# Fitting a nanobody to 8-oxo-dGTP diphosphatase

This site on 8-oxo-dGTP diphosphatase poses a problem of mixed chemistry. Glycines and hydrophobic side chains lie among charged groups, with acidic loops nearby. A binder has to cover the greasy surface without leaving polar atoms cut off from both water and a hydrogen-bonding partner.

Nothing here is measured: all structures and binding effects are computational predictions.

The target: MSTPEFVLALREKIGHAPLWLSGVTGVVVRDADASDPEILLVRRADNGAWTPVTGIIDPGEHPADAMVREVAEETGIEATPVRLARVGVTRPGVYPNGDQVQFIDLTFRLAWRSGEPHPADGENTDARWCPVSELPALDDDMQARVDAALADDERTAFFTGGELVR

The starting nanobody: QVQLVESGGGLVQAGGSLRLSCAASGSTFSIDVMGWYRQAPGKQREVVATSTRNGITTYADSVKGRFTISRDNDKNTVDLQMNNLKPEDTADYYCRAKWIFDEYMSLSYWGQGTQVTVSS

In silico complex, binder last:
Amino acid sequence: MSTPEFVLALREKIGHAPLWLSGVTGVVVRDADASDPEILLVRRADNGAWTPVTGIIDPGEHPADAMVREVAEETGIEATPVRLARVGVTRPGVYPNGDQVQFIDLTFRLAWRSGEPHPADGENTDARWCPVSELPALDDDMQARVDAALADDERTAFFTGGELVR
Amino acid sequence: QVQLVESGGGLVQAGGSLRLSCAASGSTFSIDVMGWYRQAPGKQREVVATSTRNGITTYADSVKGRFTISRDNDKNTVDLQMNNLKPEDTADYYCRAKWIFDEYMSLSYWGQGTQVTVSS
Repeated sequence: MSTPEFVLALREKIGHAPLWLSGVTGVVVRDADASDPEILLVRRADNGAWTPVTGIIDPGEHPADAMVREVAEETGIEATPVRLARVGVTRPGVYPNGDQVQFIDLTFRLAWRSGEPHPADGENTDARWCPVSELPALDDDMQARVDAALADDERTAFFTGGELVR
Repeated sequence: QVQLVESGGGLVQAGGSLRLSCAASGSTFSIDVMGWYRQAPGKQREVVATSTRNGITTYADSVKGRFTISRDNDKNTVDLQMNNLKPEDTADYYCRAKWIFDEYMSLSYWGQGTQVTVSS
């Protein structure tokens, strides 16, 4: 979850100009066949919000590999990608330091393989399994990513004409 | 430019104590997380302890009960009180200041490090 070196190098050359980046969101599921499966959530250190594991894809890195790496680094969980659940674009953002960004987000569903969640790398204050029936409040965009990963329809959701379709 | 300056390292006997201090300067907006990391020769850097702006702390299992992190938001300082030091605590200790921007991006600055050596 920290700024990759390639982004820092670009910023030295382009300043605050808009930067187009590729991100991943990973919804790790355990007990998928139970009546109330659980998903892996982490707690953000800045505002206390719960969220799936997210991160930036490094140059040359395949998106599913980036997702597995981020889950392991942030929580200590080993997980296997199951499907690409959703492809979308975030709103343009301006960070407090003036840096302008926008992301392609690739949302994956993953299956838990081993490990117990904990804040493994100092990026989050907590990591835990949450039953789907008892999820904490998520912001609307993050909820949409989770919904796509939990949907019975296994086809990848994507936007056309501003509408999420399959 | 943001700068982080560590102090307080040195040589100490096993069972002893040290207090590390880190001061951040040059920031125009609130630092979300300050923390201490360490790197022993031939090993990867590991998190030791972190503190959020509102006082939530985390500790590595290997230091729980022995180390205490404390933070002063007004001065932008973070201290690490290290008690009952062991030879395996020998490492370069690095201060980190982090701003969290969104679910993908954070910005970090690192100090130059301060050496802690614990002799048996």

Numbering runs sequentially along each chain, with no antibody scheme. At the start, the binder's CDR3 loop makes most of the contact, with help from CDR1, CDR2 and the framework. Each trial applies script-chosen mutations to the parent sequence, meaning the best binder so far.

## Trial 1: D32A+M105L

Binder Asp32, in CDR1, rests against target Asp46. Met105, in CDR3, lies across target Thr3, Val7, Ile56 and Tyr95.

The variant is predicted to lose affinity. Ala32 still touches Asp46, while Leu105 trades Thr3 and Val7 for target Phe103. The salt bridge from binder Arg96 to target Glu123 also disappears. Branched leucine may lack methionine's reach toward the target's first helix.

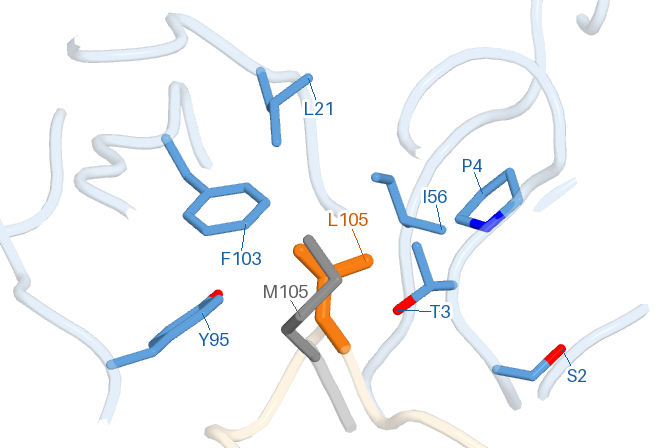
M105L near target Thr3, Ile56, Tyr95 and Phe103, with the old side chain gray, the new one orange and target residues blue. In every panel, a dashed line is a polar contact in that particular model; the discussion ignores those that don't recur across predictions.

## Trial 2: E103F+Y104H

In CDR3, Glu103 touches target Thr54 and Met142 and forms a salt bridge with Arg145, close to the like-charged Asp141. Tyr104 fills a pocket lined by target Gly23, Thr54, Gly55, Ile56, Thr90 and Phe103, hydrogen-bonding to Asp105 and Arg145.

This variant is a drop, predicted to bind far worse. It has no reliable modelled placement. Losing a salt bridge while putting a smaller, more polar ring in the pocket could explain that.

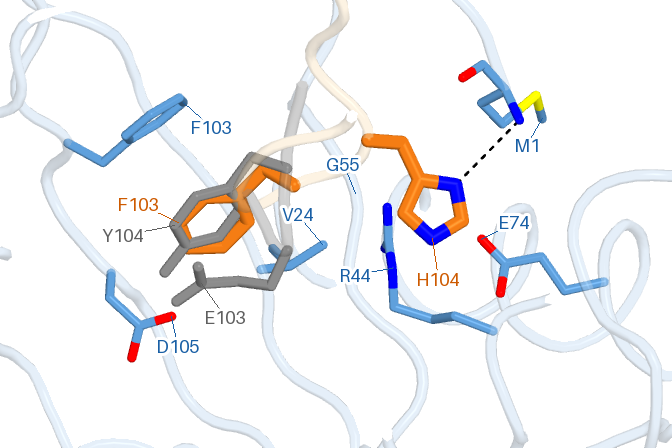
E103F+Y104H with target Val24, Arg44, Gly55, Phe103 and Asp105.

## Trial 3: T52L+D102E

Binder Thr52, in CDR2, touches target Ala45. Asp102, in CDR3, leans on target Tyr95 and hydrogen-bonds to it.

T52L+D102E: a far worse binder, by prediction. The complex settles into no trustworthy arrangement. Glutamate keeps the charge but may overshoot Tyr95, or leucine may crowd Ala45.

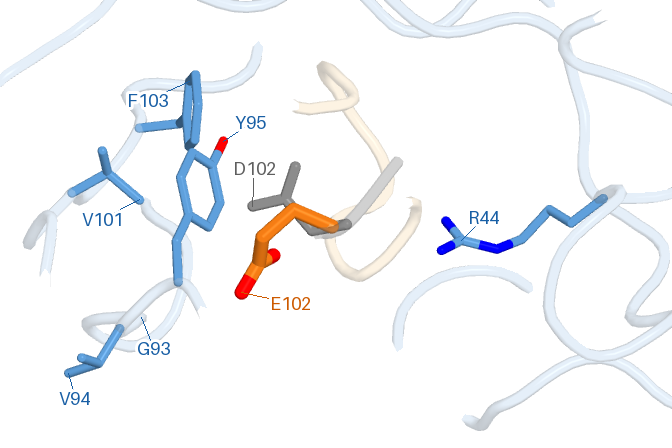
D102E with target Arg44, Tyr95, Val101 and Phe103.

## Trial 4: D102L+M105L

Both binder residues touch target Tyr95, Asp102 through a hydrogen bond and Met105 as part of a hydrophobic patch.

The variant is expected to lose much of its affinity, and its position on the target is uncertain. M105L still allowed a defined complex in trial 1, so suspicion falls on Leu102, whose side chain cannot hydrogen-bond.

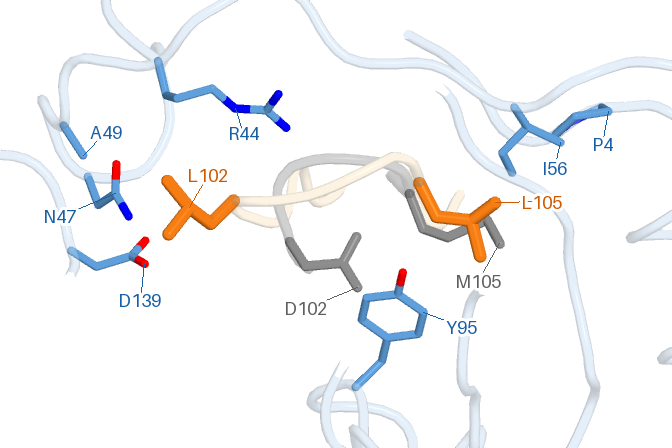
D102L+M105L with target Pro4, Arg44, Ile56 and Tyr95.

## Trial 5: F101V+D102L

Phe101, in CDR3, covers target Tyr95, Pro96 and Asn97, next to the hydrogen bond made by binder Asp102.

Another drop: this pair is predicted to bind far worse, with no dependable docking. Shrinking the ring and removing the acid probably weakens both kinds of grip on Tyr95.

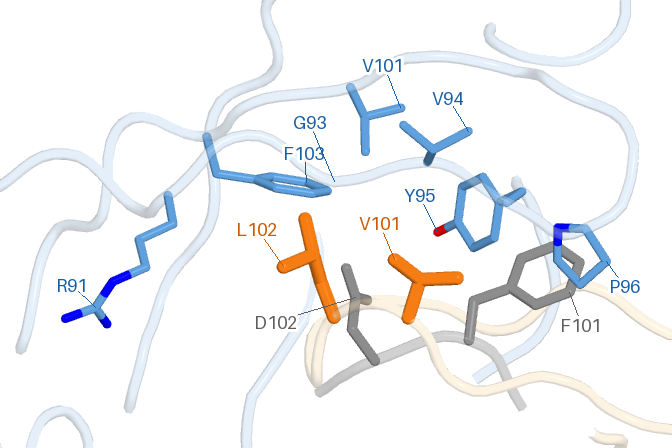
F101V+D102L with target Val94, Tyr95, Pro96 and Phe103.

## Trial 6: F101L+E103N

Binder Phe101 spans target Tyr95 through Asn97, and Glu103 pairs with target Arg145.

F101L+E103N: a worse binder in the prediction. Leu101 reaches only Tyr95. Asn103 keeps the backbone hydrogen bond to target Thr54 and adds a hydrogen bond to Arg44, but the salt bridge is gone. The new bond apparently cannot repay the combined losses.

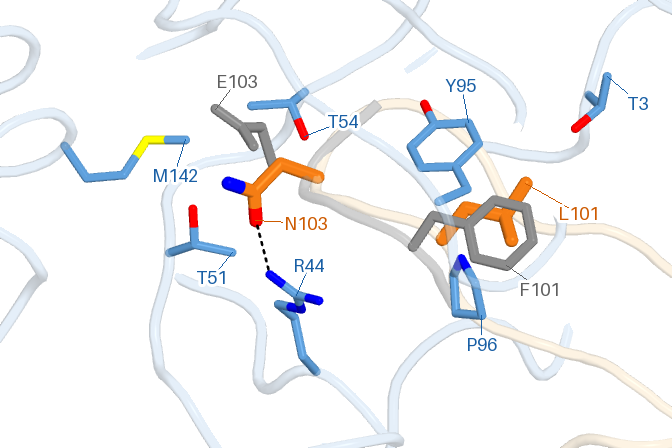
F101L+E103N with target Arg44, Thr54, Tyr95, Pro96 and Met142.

## Trial 7: K98T+Y104I

Lys98, in CDR3, hydrogen-bonds to the backbone of target Gly122 and Glu123 and forms a salt bridge with the latter. Binder Tyr104 occupies the pocket.

The variant is predicted to lose a great deal of affinity, and no convincing complex emerges. Isoleucine is hydrophobic but may be a poor substitute for a flat ring against glycines. Thr98's share of the loss is unknown.

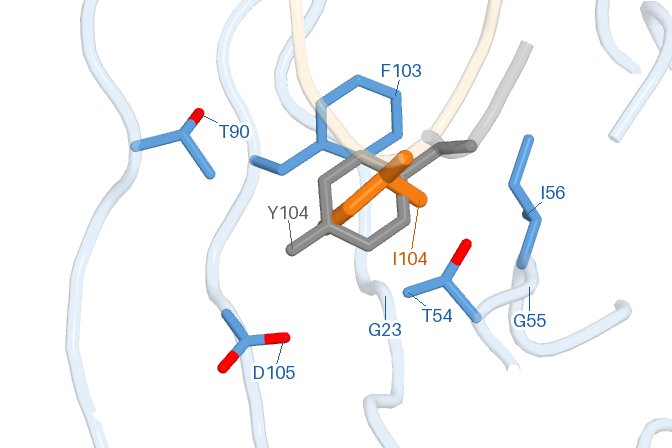
Y104I with target Gly23, Gly55, Ile56, Phe103 and Asp105.

## Trial 8: F29V+Y104F

Phe29, in CDR1, touches target Pro96 and Asn97. Binder Tyr104 hydrogen-bonds to target Asp105 and Arg145 from the pocket.

This one is a keeper, predicted to bind better, and it becomes the parent sequence. Val29 has no consistent target contact. Phe104 stays in the pocket and picks up target Val24, while losing Thr90 and the hydrogen bonds. The ring seems to matter more than its hydroxyl, but the contacts do not explain the gain, and neither mutation can claim it alone.

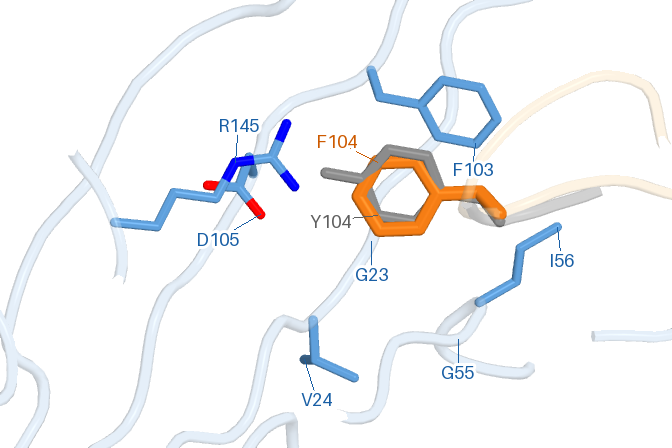
Y104F with target Gly23, Val24, Phe103, Asp105 and Arg145.

## Trial 9: F104T+S106L

Binder Phe104 now fills the pocket. Ser106, in CDR3, hydrogen-bonds to the target's N-terminus at Met1 and Thr3.

F104T+S106L: a much poorer binder, as computed. Its orientation is unresolved. Threonine probably leaves much of the pocket empty, and leucine removes a hydroxyl beside the target's backbone.

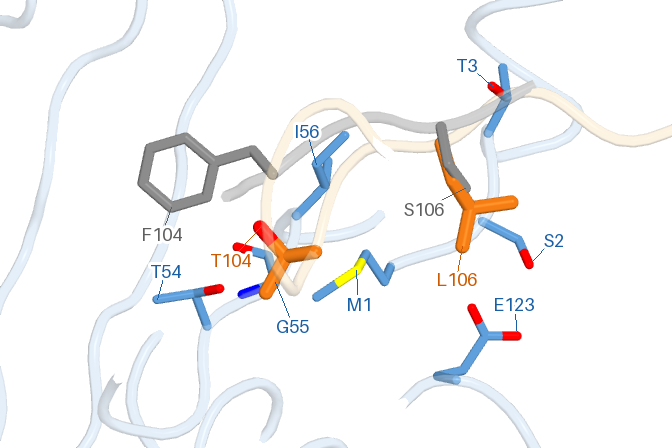
F104T+S106L, laid onto the earlier design's pose, with target Met1, Thr3, Gly55 and Ile56.

## Trial 10: F101Q+E103F

Binder Phe101 lies over target Tyr95 and Pro96, while Glu103 faces target Arg145.

Affinity is predicted to fall steeply, with no credible binding geometry. The pair puts a polar amide on ring-shaped side chains and a greasy ring among charges, plausibly a mismatch at both spots.

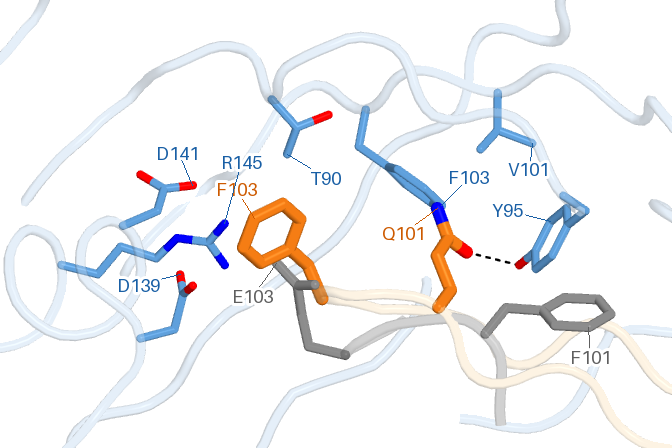
F101Q+E103F with target Tyr95, Asp139, Asp141 and Arg145.

## Trial 11: D102V+S106A

Binder Asp102 hydrogen-bonds to target Tyr95, and Ser106 to target Met1 and Thr3.

The variant is a drop, expected to bind far worse. It cannot be placed with any certainty. Neither new side chain can hydrogen-bond, which may loosen CDR3 on both sides of its pocket-filling ring.

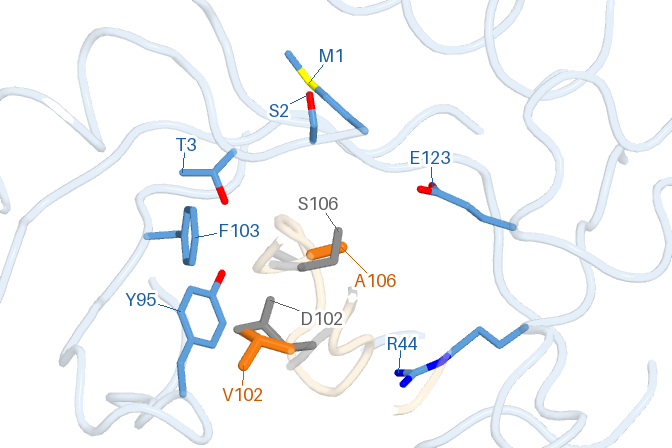
D102V+S106A with target Met1, Thr3, Tyr95 and Glu123.

## Trial 12: R96Y+M105W

Arg96, at the base of CDR3, hydrogen-bonds to target Ser2 and pairs with Glu123. Binder Met105 touches target Thr3, Val7, Ile56 and Tyr95.

R96Y+M105W: a far weaker binder, by prediction. Tyr96 only grazes target Gly122. Trp105 reaches target Leu21 and Phe103 but leaves Thr3, and binder Phe104 loses target Ile56. The lost salt bridge may be costly, and the bulky indole may nudge its neighbor out of place.

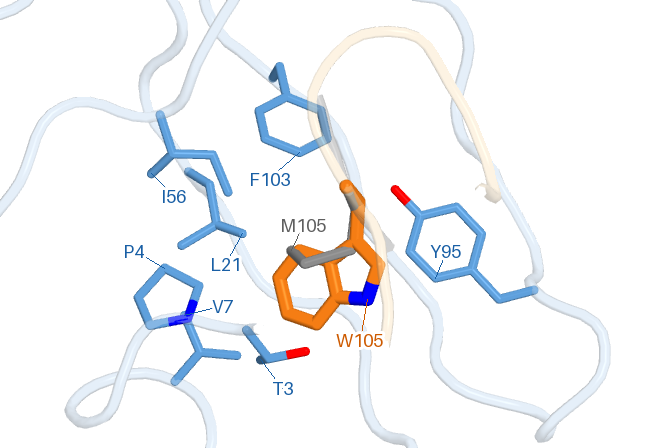
M105W with target Val7, Leu21, Ile56, Tyr95 and Phe103.

## Trial 13: K98I+F104Y

Binder Lys98 holds target Glu123 by a salt bridge and a hydrogen bond to its backbone. Phe104 sits in the pocket without hydrogen bonds.

The variant is predicted to gain affinity and becomes the parent sequence. Tyr104 recovers its bonds to target Asp105 and Arg145. Binder Ile98 and Ile100 press against Glu123, Ser106 hydrogen-bonds to it, and Arg96 bonds to the backbone of target Asp121. With Arg96 already pairing with Glu123, nonpolar contact may serve better than another positive charge, though the restored hydroxyl could also contribute.

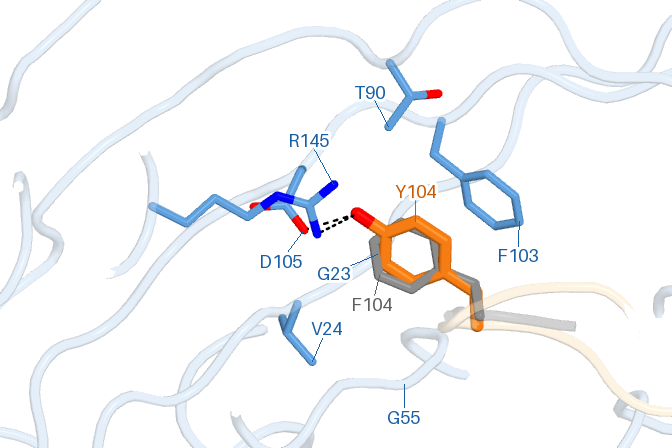
F104Y with target Gly23, Thr90, Phe103, Asp105 and Arg145.

## Trial 14: T50L+D102N

Binder Thr50, in CDR2, touches target Gly122, and Asp102 hydrogen-bonds to target Tyr95.

This pair is a drop, with far worse predicted binding. Leu50 and Asn102 keep those contacts, although binder Phe101 loses target Asn97 and Tyr104 loses target Ile56. Such small shifts hardly explain the result. Aspartate's charge may matter beyond its hydrogen bond, or leucine may be too bulky.

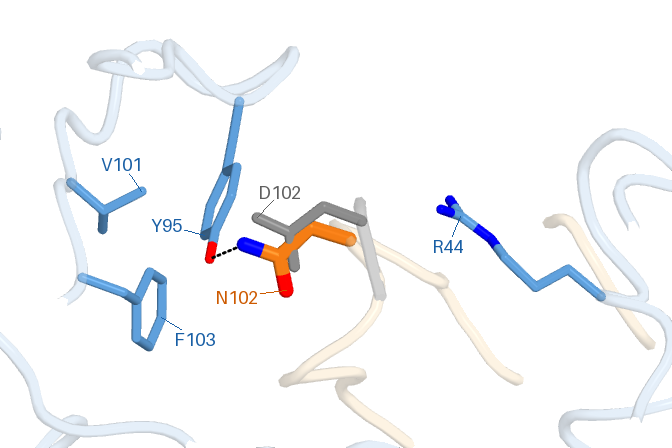
D102N with target Arg44, Tyr95, Val101 and Phe103.

## Trial 15: D32Y+T52A

Binder Asp32 and Thr52 rest on neighboring target residues, Asp46 and Ala45 respectively.

D32Y+T52A: a poorer binder in the model. Tyr32 finds no lasting contact, and Ala52 just brushes Ala45. Binder Val33 now touches that loop, while Glu103 loses its salt bridge to target Arg145. Changes at the rim may be shifting how CDR3 sits.

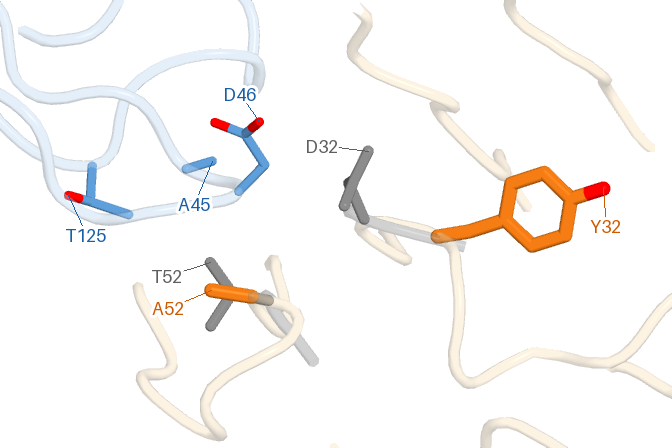
D32Y+T52A with target Ala45, Asp46 and Thr125.

## Trial 16: D102N+S106R

Binder Asp102 bonds to target Tyr95. Ser106 hydrogen-bonds to target Met1, Thr3 and Glu123.

The variant is expected to lose affinity heavily. Asn102 again keeps its hydrogen bond. Arg106 forms a salt bridge with Glu123 but lets go of Met1, and binder Ile98 and Ile100 lose Glu123. Arginine may displace useful contacts, although D102N, shared with trial 14, is also a suspect.

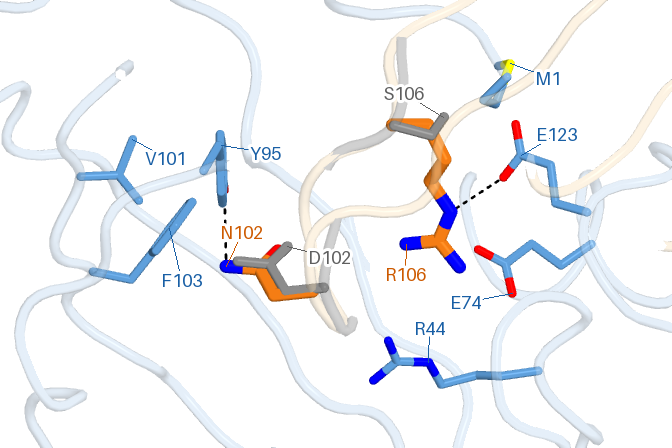
D102N+S106R with target Met1, Arg44, Tyr95 and Glu123.

## Trial 17: I100G+F101D

Ile100, in CDR3, touches target Ala45, Asp46 and Glu123. Binder Phe101 covers target Tyr95, Pro96 and Asn97.

It is a drop, predicted to bind far worse. Gly100 only skims target Arg44 and Asp46, and Asp101 retains just Tyr95. Removing adjacent hydrophobic side chains likely costs buried surface, and glycine may make the loop floppier.

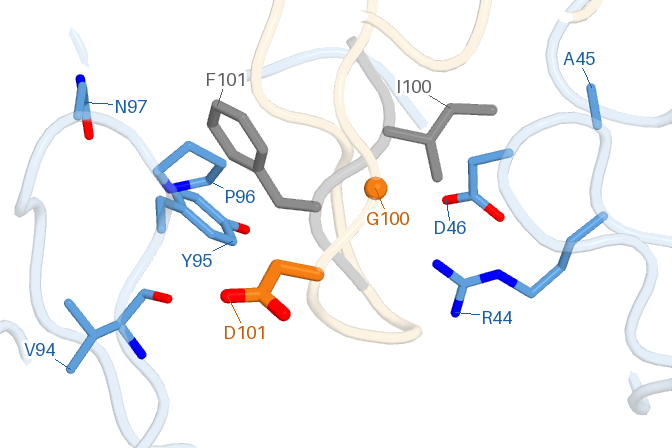
I100G+F101D with target Arg44, Ala45, Asp46, Tyr95 and Pro96.

## What this target wants

The best design comes from trial 13: QVQLVESGGGLVQAGGSLRLSCAASGSTVSIDVMGWYRQAPGKQREVVATSTRNGITTYADSVKGRFTISRDNDKNTVDLQMNNLKPEDTADYYCRAIWIFDEYMSLSYWGQGTQVTVSS

It differs from the start by F29V+K98I, since position 104 has returned to tyrosine. Its interface is modelled with confidence, and its predicted binding is far better than the start's.

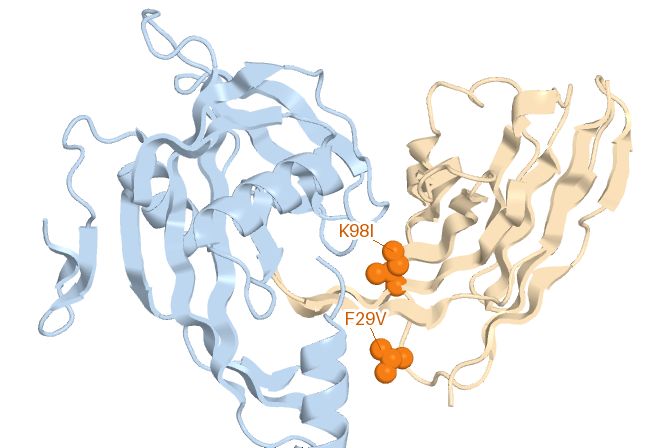
The final complex, target pale blue and binder pale orange, with side chains that differ from the start as orange spheres.

Mutations always came in pairs, so preferences at single positions are inferences. The predictions favor an interface carried by CDR3, with tyrosine or phenylalanine at binder position 104 filling the glycine-lined pocket. Around it, they favor Phe101 over target Tyr95 and Pro96, flexible Met105 against target Ile56, and Ile100 against target Ala45 and Asp46.

Among the binder's polar residues, they favor Asp102 beside target Tyr95, Glu103 facing Arg145, Arg96 facing Glu123 and a small Ser106 at the target's N-terminus. Position 98 can be hydrophobic, and position 29 does not need a ring. At the rim, Asp32, Thr50 and Thr52 are best left alone on this evidence.

The predictions argue against smaller side chains at 100, 101 or 104, a greasy ring at 103, and extra bulk at 105 or 106. Above all, they discourage replacing Asp102: every variant that does so is predicted to bind far worse, even when it keeps the charge or the hydrogen bond.